Side-chain replacements in a nanobody against a DUF7674 domain

The target, a DUF7674 domain-containing protein from Pseudomonadota: MQTNSAFYLAARARFPDFAEKADRKYFEYWDEQPRAEGAYGWFESAANALNAEMKREGDLAGCSEFFEFVDSIFASASEEVRRCIDVSFVENLFWQVPPAKAAAYWNKLPPQLQALYVGFHNRPPI

The starting nanobody, numbered sequentially along its chain: QVQLQESGGGLVQAGGSLRLSCAASGNTYSLNSMGWYRQAPGKEREFVAAILRFGYTRYADSVKGRFTISRDNAKNTVYLQMNSLKPEDTAVYYCASPFKGYWGQGTQVTVSS

Here is the predicted structure of the unmutated complex.
Amino acid sequence: MQTNSAFYLAARARFPDFAEKADRKYFEYWDEQPRAEGAYGWFESAANALNAEMKREGDLAGCSEFFEFVDSIFASASEEVRRCIDVSFVENLFWQVPPAKAAAYWNKLPPQLQALYVGFHNRPPI
Amino acid sequence: QVQLQESGGGLVQAGGSLRLSCAASGNTYSLNSMGWYRQAPGKEREFVAAILRFGYTRYADSVKGRFTISRDNAKNTVYLQMNSLKPEDTAVYYCASPFKGYWGQGTQVTVSS
């Protein structure tokens, strides 16, 4: 995966229902529909959509599948895409999610992505 | 908690310029996207401009070419340079980190004709 635009398009193609939730958060932030040039900011919105899912304790399996997708991209991604995953997506996961609700989703987050989170926040969200 | 404080508003003649500043304080380590919104009396708040931590920017169509957003991450400050101001730019301008739910109290900008 070489560009954030390609990563964005792949995520939307594989997870259309989740992408719709992320698009709604993107619109709330930016007052427009997302486009490929906004891919970096879209993954911040994707993290927020997941945080909302965690707060309502919904769709653990779907969230886990999305985490596995992101993890599979990270290993061979360009520096641009790795930065997007690290800074736009992972740093923003679990924002204002109560630890008790975060625990199940944290346990499904692949170890490489957990390491990015702890590397920035200095502690897990649980 | 993060606190956002706007400054630089005021009264200016049409065609003039102003520079708004938004200083962030508190636990600012996780701020990523920052933006400016504005609200005129009797209208809904509308998006003006946004900047992400790595310098990606976006603008409302009504301000493109006239306004420039920038940030100084070392100072935790976001700026909005407003040029070629028009009476329709008159509003209270809010700094925000909308993803994190932080909003400033606003600064008044008044553009006289």

The site was mostly helical, with exposed aromatics (Y29, W30, Y40, F120), a valine (V87) and polar residues (E44, R83, E91, N92), bordered by loops carrying D31, E32 and W95. All structures and binding effects here were computed and would need checking by experiment. A script chose the replacements, making each mutant from the best design so far, the incumbent.

The first mutant was F54N in CDR2, where the phenylalanine lay against target Y40, R83 and V87. Predicted binding was weaker, and the complex could not be modelled reliably. A small amide was probably a poor cover for this largely nonpolar patch.

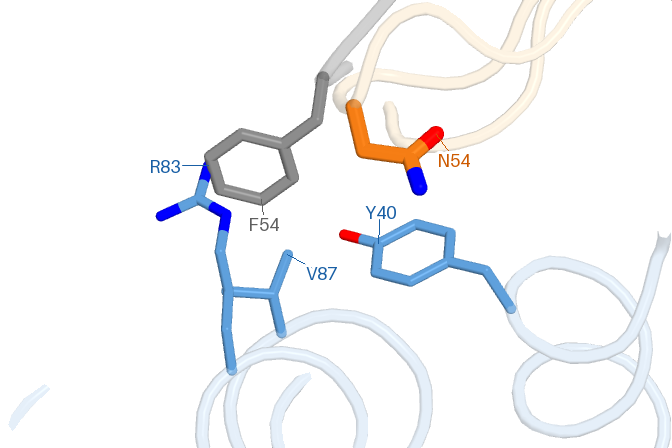
F54N near target Y40, R83 and V87, with the old side chain gray, the new one orange and target residues blue. Each close-up shows one of several predicted models, with close polar atoms joined by dashes; the discussion ignores those that don't recur across predictions.

S33Q lengthened a CDR1 serine that touched target W30 and hydrogen-bonded to E44. It was predicted to be very damaging. No trustworthy arrangement emerged, so crowding by glutamine was only a plausible guess.

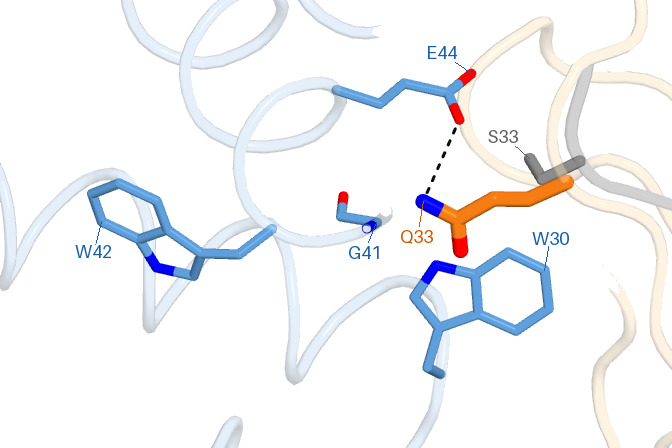
S33Q with target W30, G41, W42 and E44.

F54L put an aliphatic side chain in place of the ring on target Y40, R83 and V87. It came out ahead in the prediction and became the incumbent. Leucine kept those partners, while binder F47 gained a backbone hydrogen bond to target D31, binder R53 reached F120, and binder R58 bonded to Y26. The smaller hydrophobe may have let the nanobody settle closer.

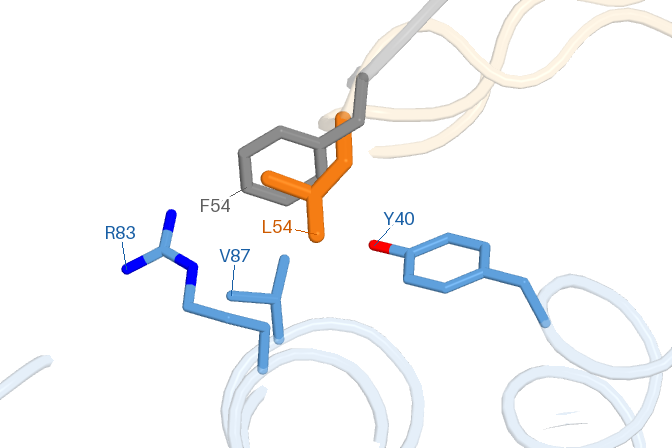
F54L with target Y40, R83 and V87.

S33H/F99Y changed both the serine at target W30 and E44 and a CDR3 phenylalanine resting on target Y29, E44, S45 and N48. The pair was a poorer predicted binder. Tyrosine kept the packing and added a hydrogen bond to S45, but histidine, though still on W30, lost the bond to E44. That loss was a possible cause, which this mutant alone could not establish.

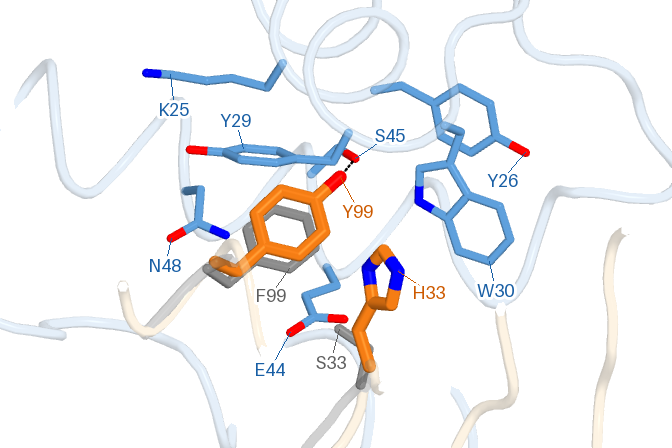
S33H and F99Y with target Y29, W30, E44, S45 and N48.

R53K exchanged a CDR2 arginine that touched target V87 and F120 and formed a salt bridge with E91. Predicted binding was much stronger, and the lysine was carried forward. It left F120, kept V87 and the salt bridge, and gained a backbone hydrogen bond to target Y40. The slimmer cation probably fitted better while still pairing with the acid.

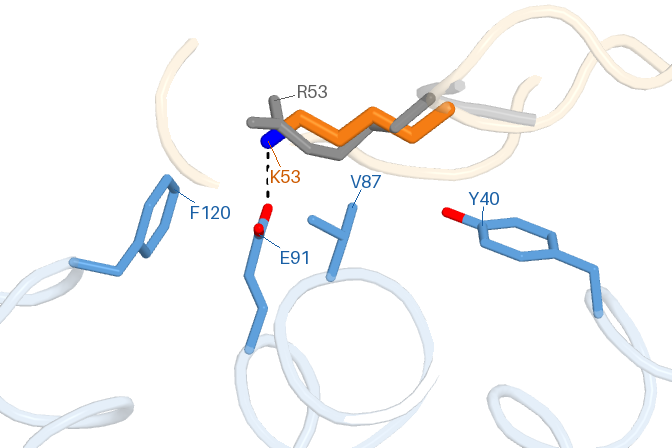
R53K with target Y40, V87, E91 and F120.

L54I swapped the leucine on target Y40, R83 and V87 for its isomer. This fell far behind in the prediction. Isoleucine reached only Y40, and binder N32 and F47 lost hydrogen bonds to target N92 and D31. Branching next to the backbone apparently put the same bulk in a less useful place.

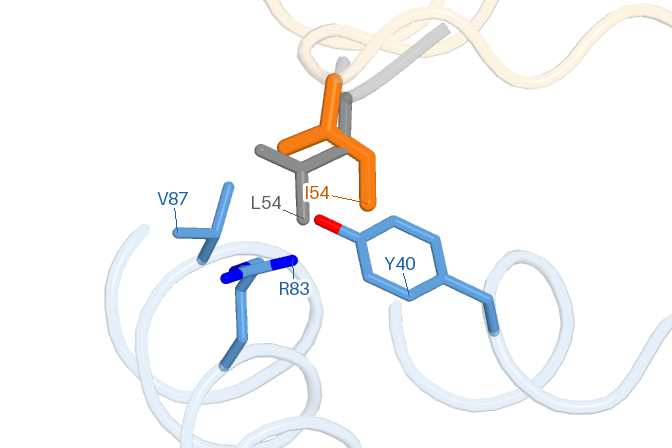
L54I with target Y40, R83 and V87.

R58S shortened a CDR2 arginine that packed and hydrogen-bonded against target Y26 and made a salt bridge with E32. The result was a much poorer predicted binder. Serine hydrogen-bonded to E32, but the packing and salt bridge disappeared, as did the bond from binder K53 to target Y40. The position seemed to need a longer side chain.

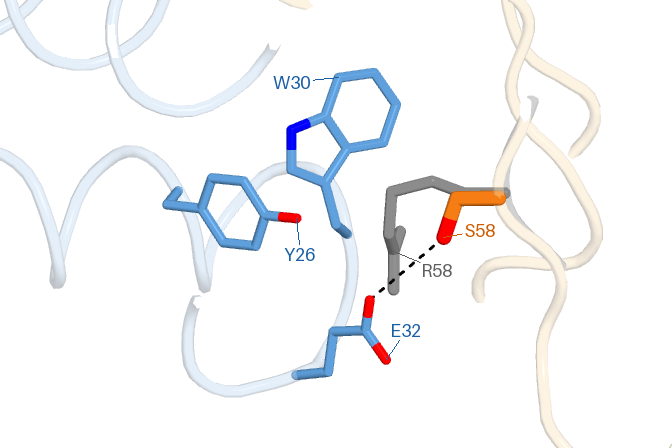
R58S with target Y26, W30 and E32.

F99Y was then tried alone, on a ring that now touched target K25, Y29, W30, E44, S45 and N48. It was predicted to be tolerated, with no real change, and the incumbent stayed. Tyrosine left K25 and added hydrogen bonds to W30 and S45, which perhaps only repaid the cost of taking its hydroxyl out of water. This pointed to S33H as the liability in the earlier pair, although the background had changed.

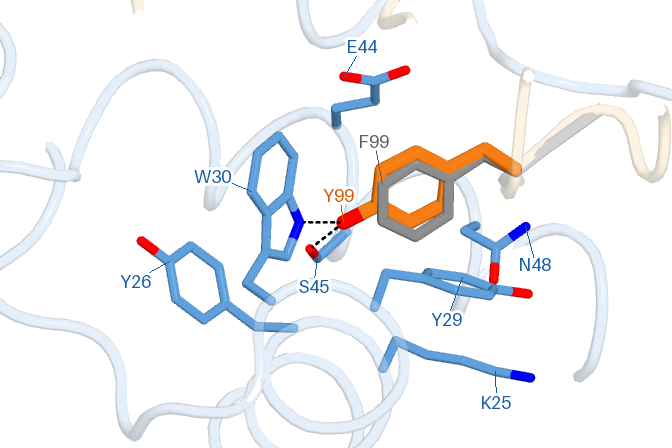
F99Y with target Y29, W30, E44, S45 and N48.

A50L enlarged a CDR2 alanine that sat against target W30. Predicted binding was far weaker, with no dependable model of the complex. The methyl group may already have filled the space beside the tryptophan.

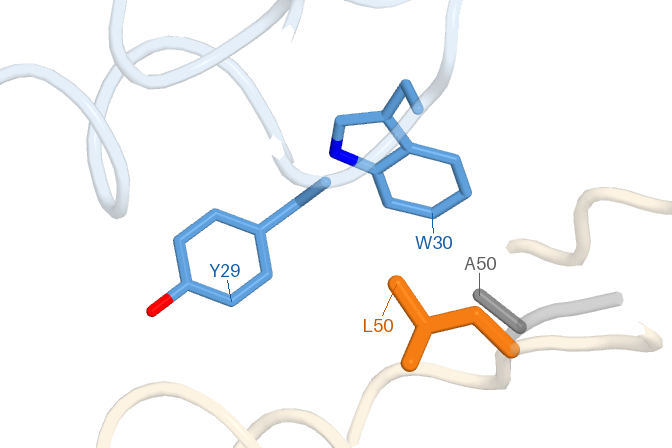
A50L with target Y29 and W30.

L52I/F99I replaced a CDR2 leucine on target Y40 and the CDR3 ring spanning target K25, Y29, W30, E44, S45 and N48. Together they were predicted to be severely damaging. Binder I52 added contact with W30, but I99 retained only Y29, E44 and N48, and hydrogen bonds to target N92 and D31 vanished elsewhere. Losing the broad ring was a reasonable suspect, though neither replacement was tested separately.

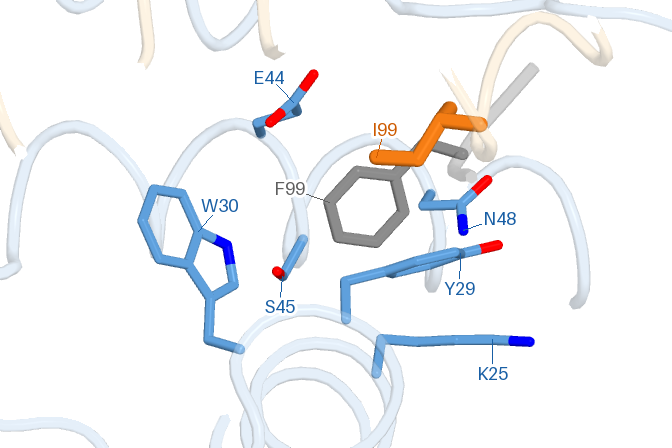
F99I with target K25, Y29, W30, E44, S45 and N48.

S30A/Y102D altered a CDR1 serine and a CDR3 tyrosine that both touched target W95. The mutant came out far behind in the prediction and could not be placed with confidence. Aspartate would make a poor substitute for a ring against tryptophan, but the alanine could also have contributed.

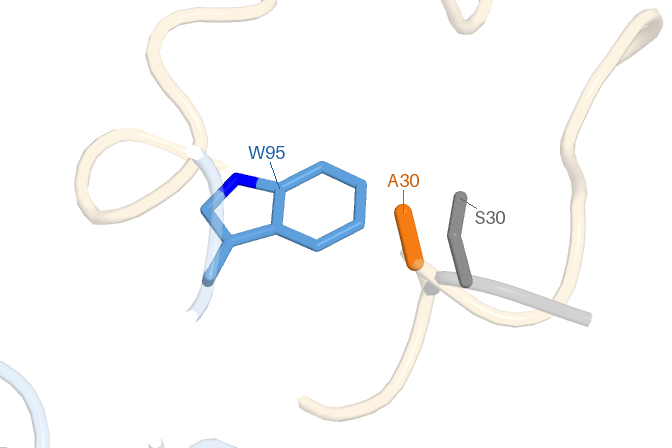
S30A with target W95.

N32G/Y56V removed a CDR1 amide that hydrogen-bonded to target E91, N92 and the V87 backbone, along with a CDR2 ring lying on target Y40. Predicted binding was much weaker. Glycine merely grazed E44, valine had no persistent partner, and binder K53 lost its bond to Y40. Either truncation could have accounted for the drop.

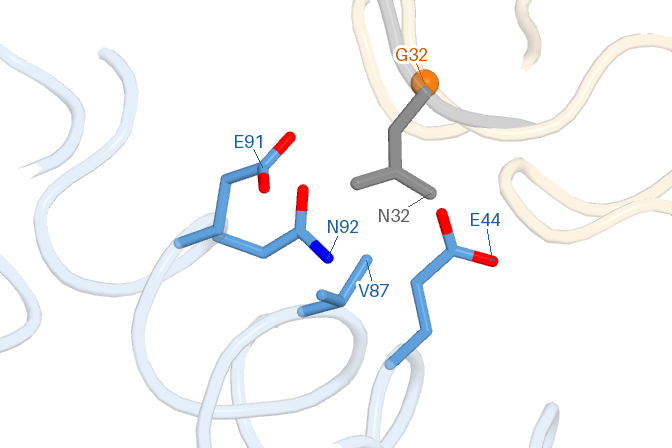
N32G with target E44, V87, E91 and N92.

S33N returned to the serine on target W30, which now held E44 through both side chain and backbone. It was a far poorer predicted binder. Asparagine still bonded to E44, but the backbone bond and its W30 contact were gone, and neighboring binder N32 lost its bond to the target V87 backbone. As with glutamine and histidine, the extra size probably did not fit.

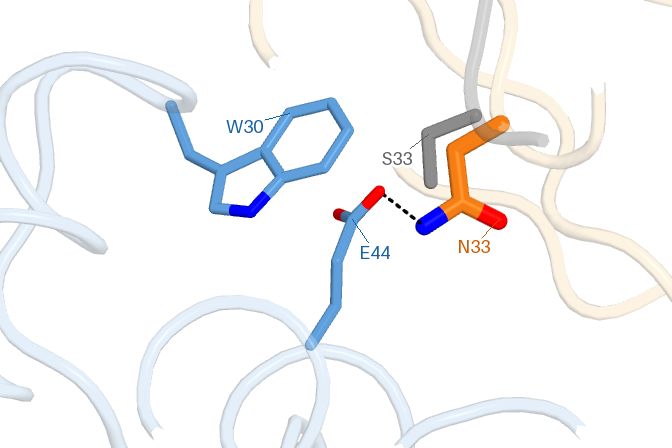
S33N with target W30 and E44.

L52F/R58M changed the leucine on target Y40 and the arginine engaging target Y26 and E32. The combination was predicted to be advantageous and became the incumbent. Phenylalanine spread over W30, Y40 and G41, and methionine lay along Y26, W30 and E32. Added packing around W30 seemingly outweighed losing the salt bridge and the hydrogen bonds to Y26 and Y40, though neither replacement could be credited alone.

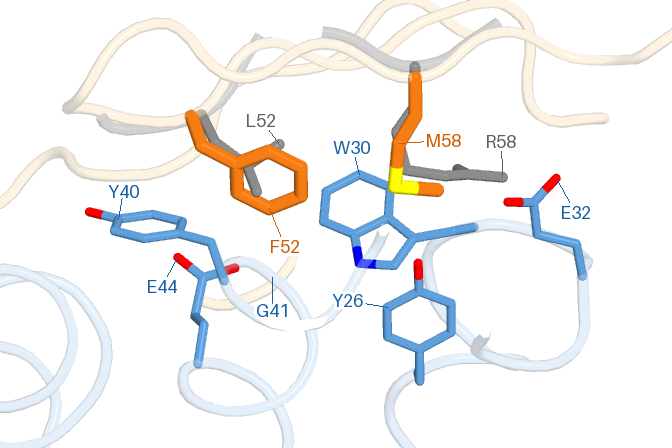
L52F and R58M with target Y26, W30, E32, Y40 and G41.

L31M concerned a CDR1 leucine that only brushed target E91. The prediction put it behind the incumbent. Methionine made no lasting target contact, and adjacent binder N32 lost its hold on E91 and N92. The effect may have been indirect, through the shape of the loop.

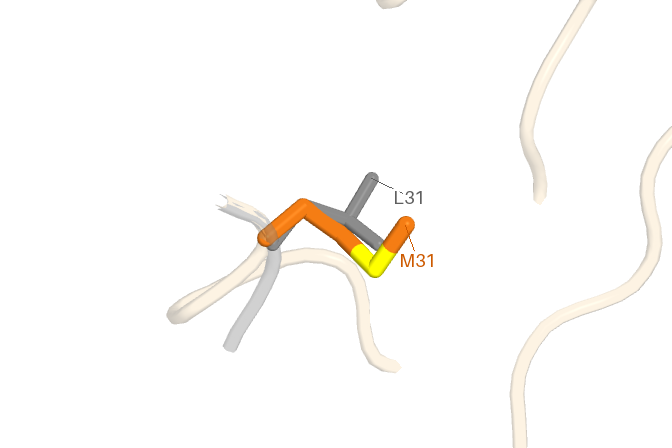
L31M, with no target residue close enough to be drawn.

N32L put a similarly sized hydrophobe in place of the amide that bonded to target E91 and the V87 backbone and rested on N92. Predicted binding was far weaker. Leucine only packed against E91, and binder S33 lost its backbone bond to target E44. The polar partners here apparently needed hydrogen bonds that leucine could not supply.

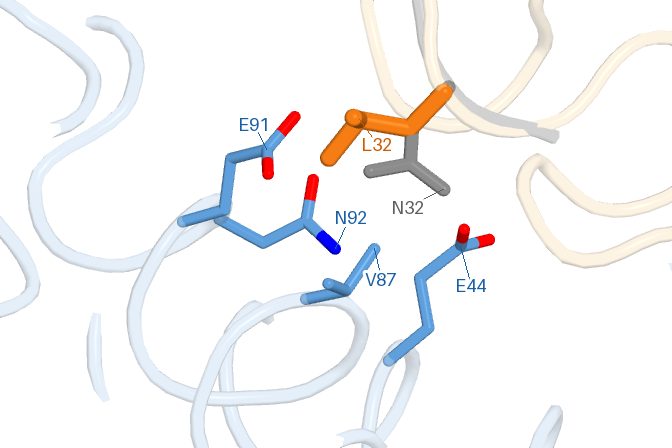
N32L with target E44, V87, E91 and N92.

P98N replaced a CDR3 proline nestled against target Y29 and W30. It was predicted to be damaging. Asparagine scarcely reached either ring, and binder S33 and A50 also lost contact with W30. Proline probably supplied both a nonpolar face and a stiffer loop.

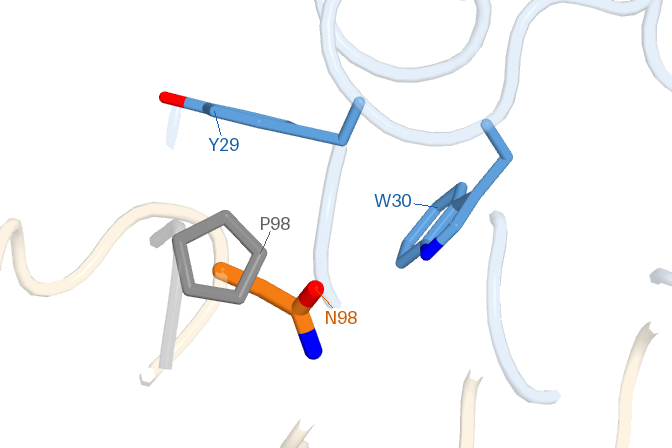
P98N with target Y29 and W30.

Y29F took the hydroxyl off the binder's CDR1 tyrosine, by now in only marginal contact with target F120. It was a poorer predicted binder. Yet phenylalanine packed against F120, and binder F52 and F99 picked up target E44 and W95, so the contacts did not explain the result.

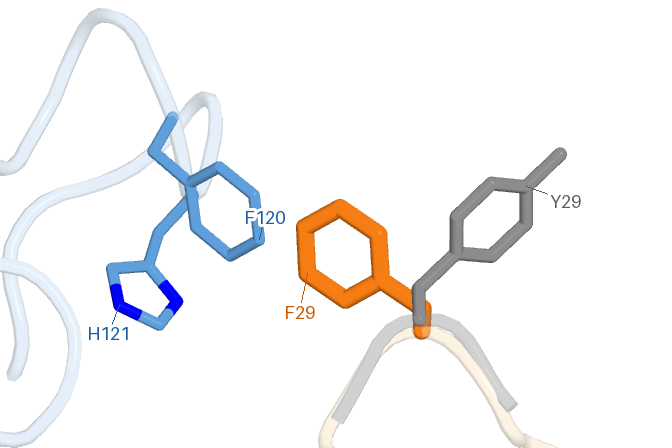
Y29F with target F120 and H121.

L54V/K100V changed the leucine on target Y40, R83 and V87 and a CDR3 lysine that bonded to target N92 and lay on W95. This came out far behind in the prediction. Binder V54 lost V87, V100 kept W95 but lost the N92 bond, and binder N32 switched from V87, E91 and N92 to Y40 and E44. The shortened reach at 54 echoed isoleucine, although the lysine's loss may also have mattered.

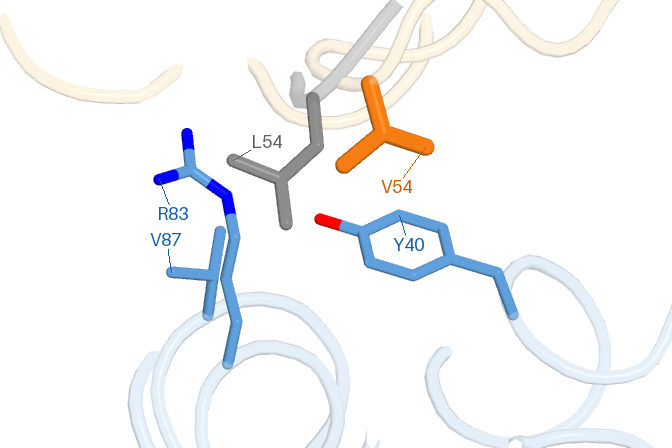
L54V with target Y40, R83 and V87.

The best design overall carried L52F/R53K/L54L's CDR2 neighborhood through four changes, L52F/R53K/F54L/R58M. It was a far better predicted binder than the start, with a confidently modelled interface.

Its sequence was: QVQLQESGGGLVQAGGSLRLSCAASGNTYSLNSMGWYRQAPGKEREFVAAIFKLGYTMYADSVKGRFTISRDNAKNTVYLQMNSLKPEDTAVYYCASPFKGYWGQGTQVTVSS

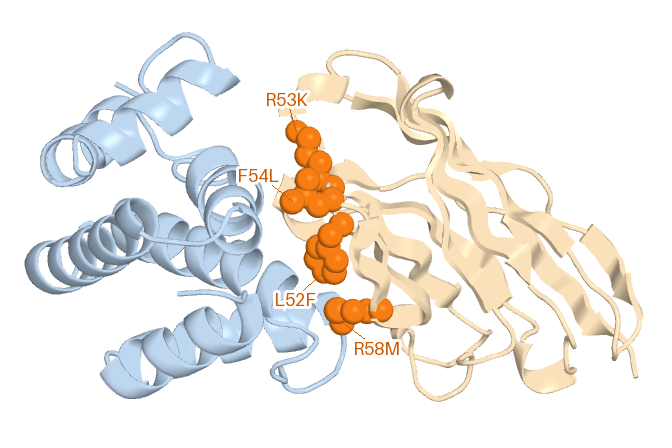
The final complex, with the target pale blue, the binder pale orange and side chains differing from the start as orange spheres.

The predictions favored close nonpolar packing over target Y29, W30 and Y40: proline at binder position 98, an aromatic ring at 99, and phenylalanine at 52 together with methionine at 58. Position 54 did best with leucine spanning target Y40, R83 and V87, and 53 with lysine paired to target E91. The polar anchors were binder S33 on target E44 and binder N32 on E91 and the V87 backbone. Binder Y56 on target Y40, and S30, K100 and Y102 around target W95, also looked worth keeping, though they were changed only in pairs.

The predictions disfavored larger side chains at binder positions 33 and 50, polar or beta-branched ones at 54, a short one at 58, and removal of the amide at 32. Even mild replacements at the peripheral positions 29 and 31 carried a predicted cost, and an added hydrogen bond or contact did not by itself make a better predicted binder.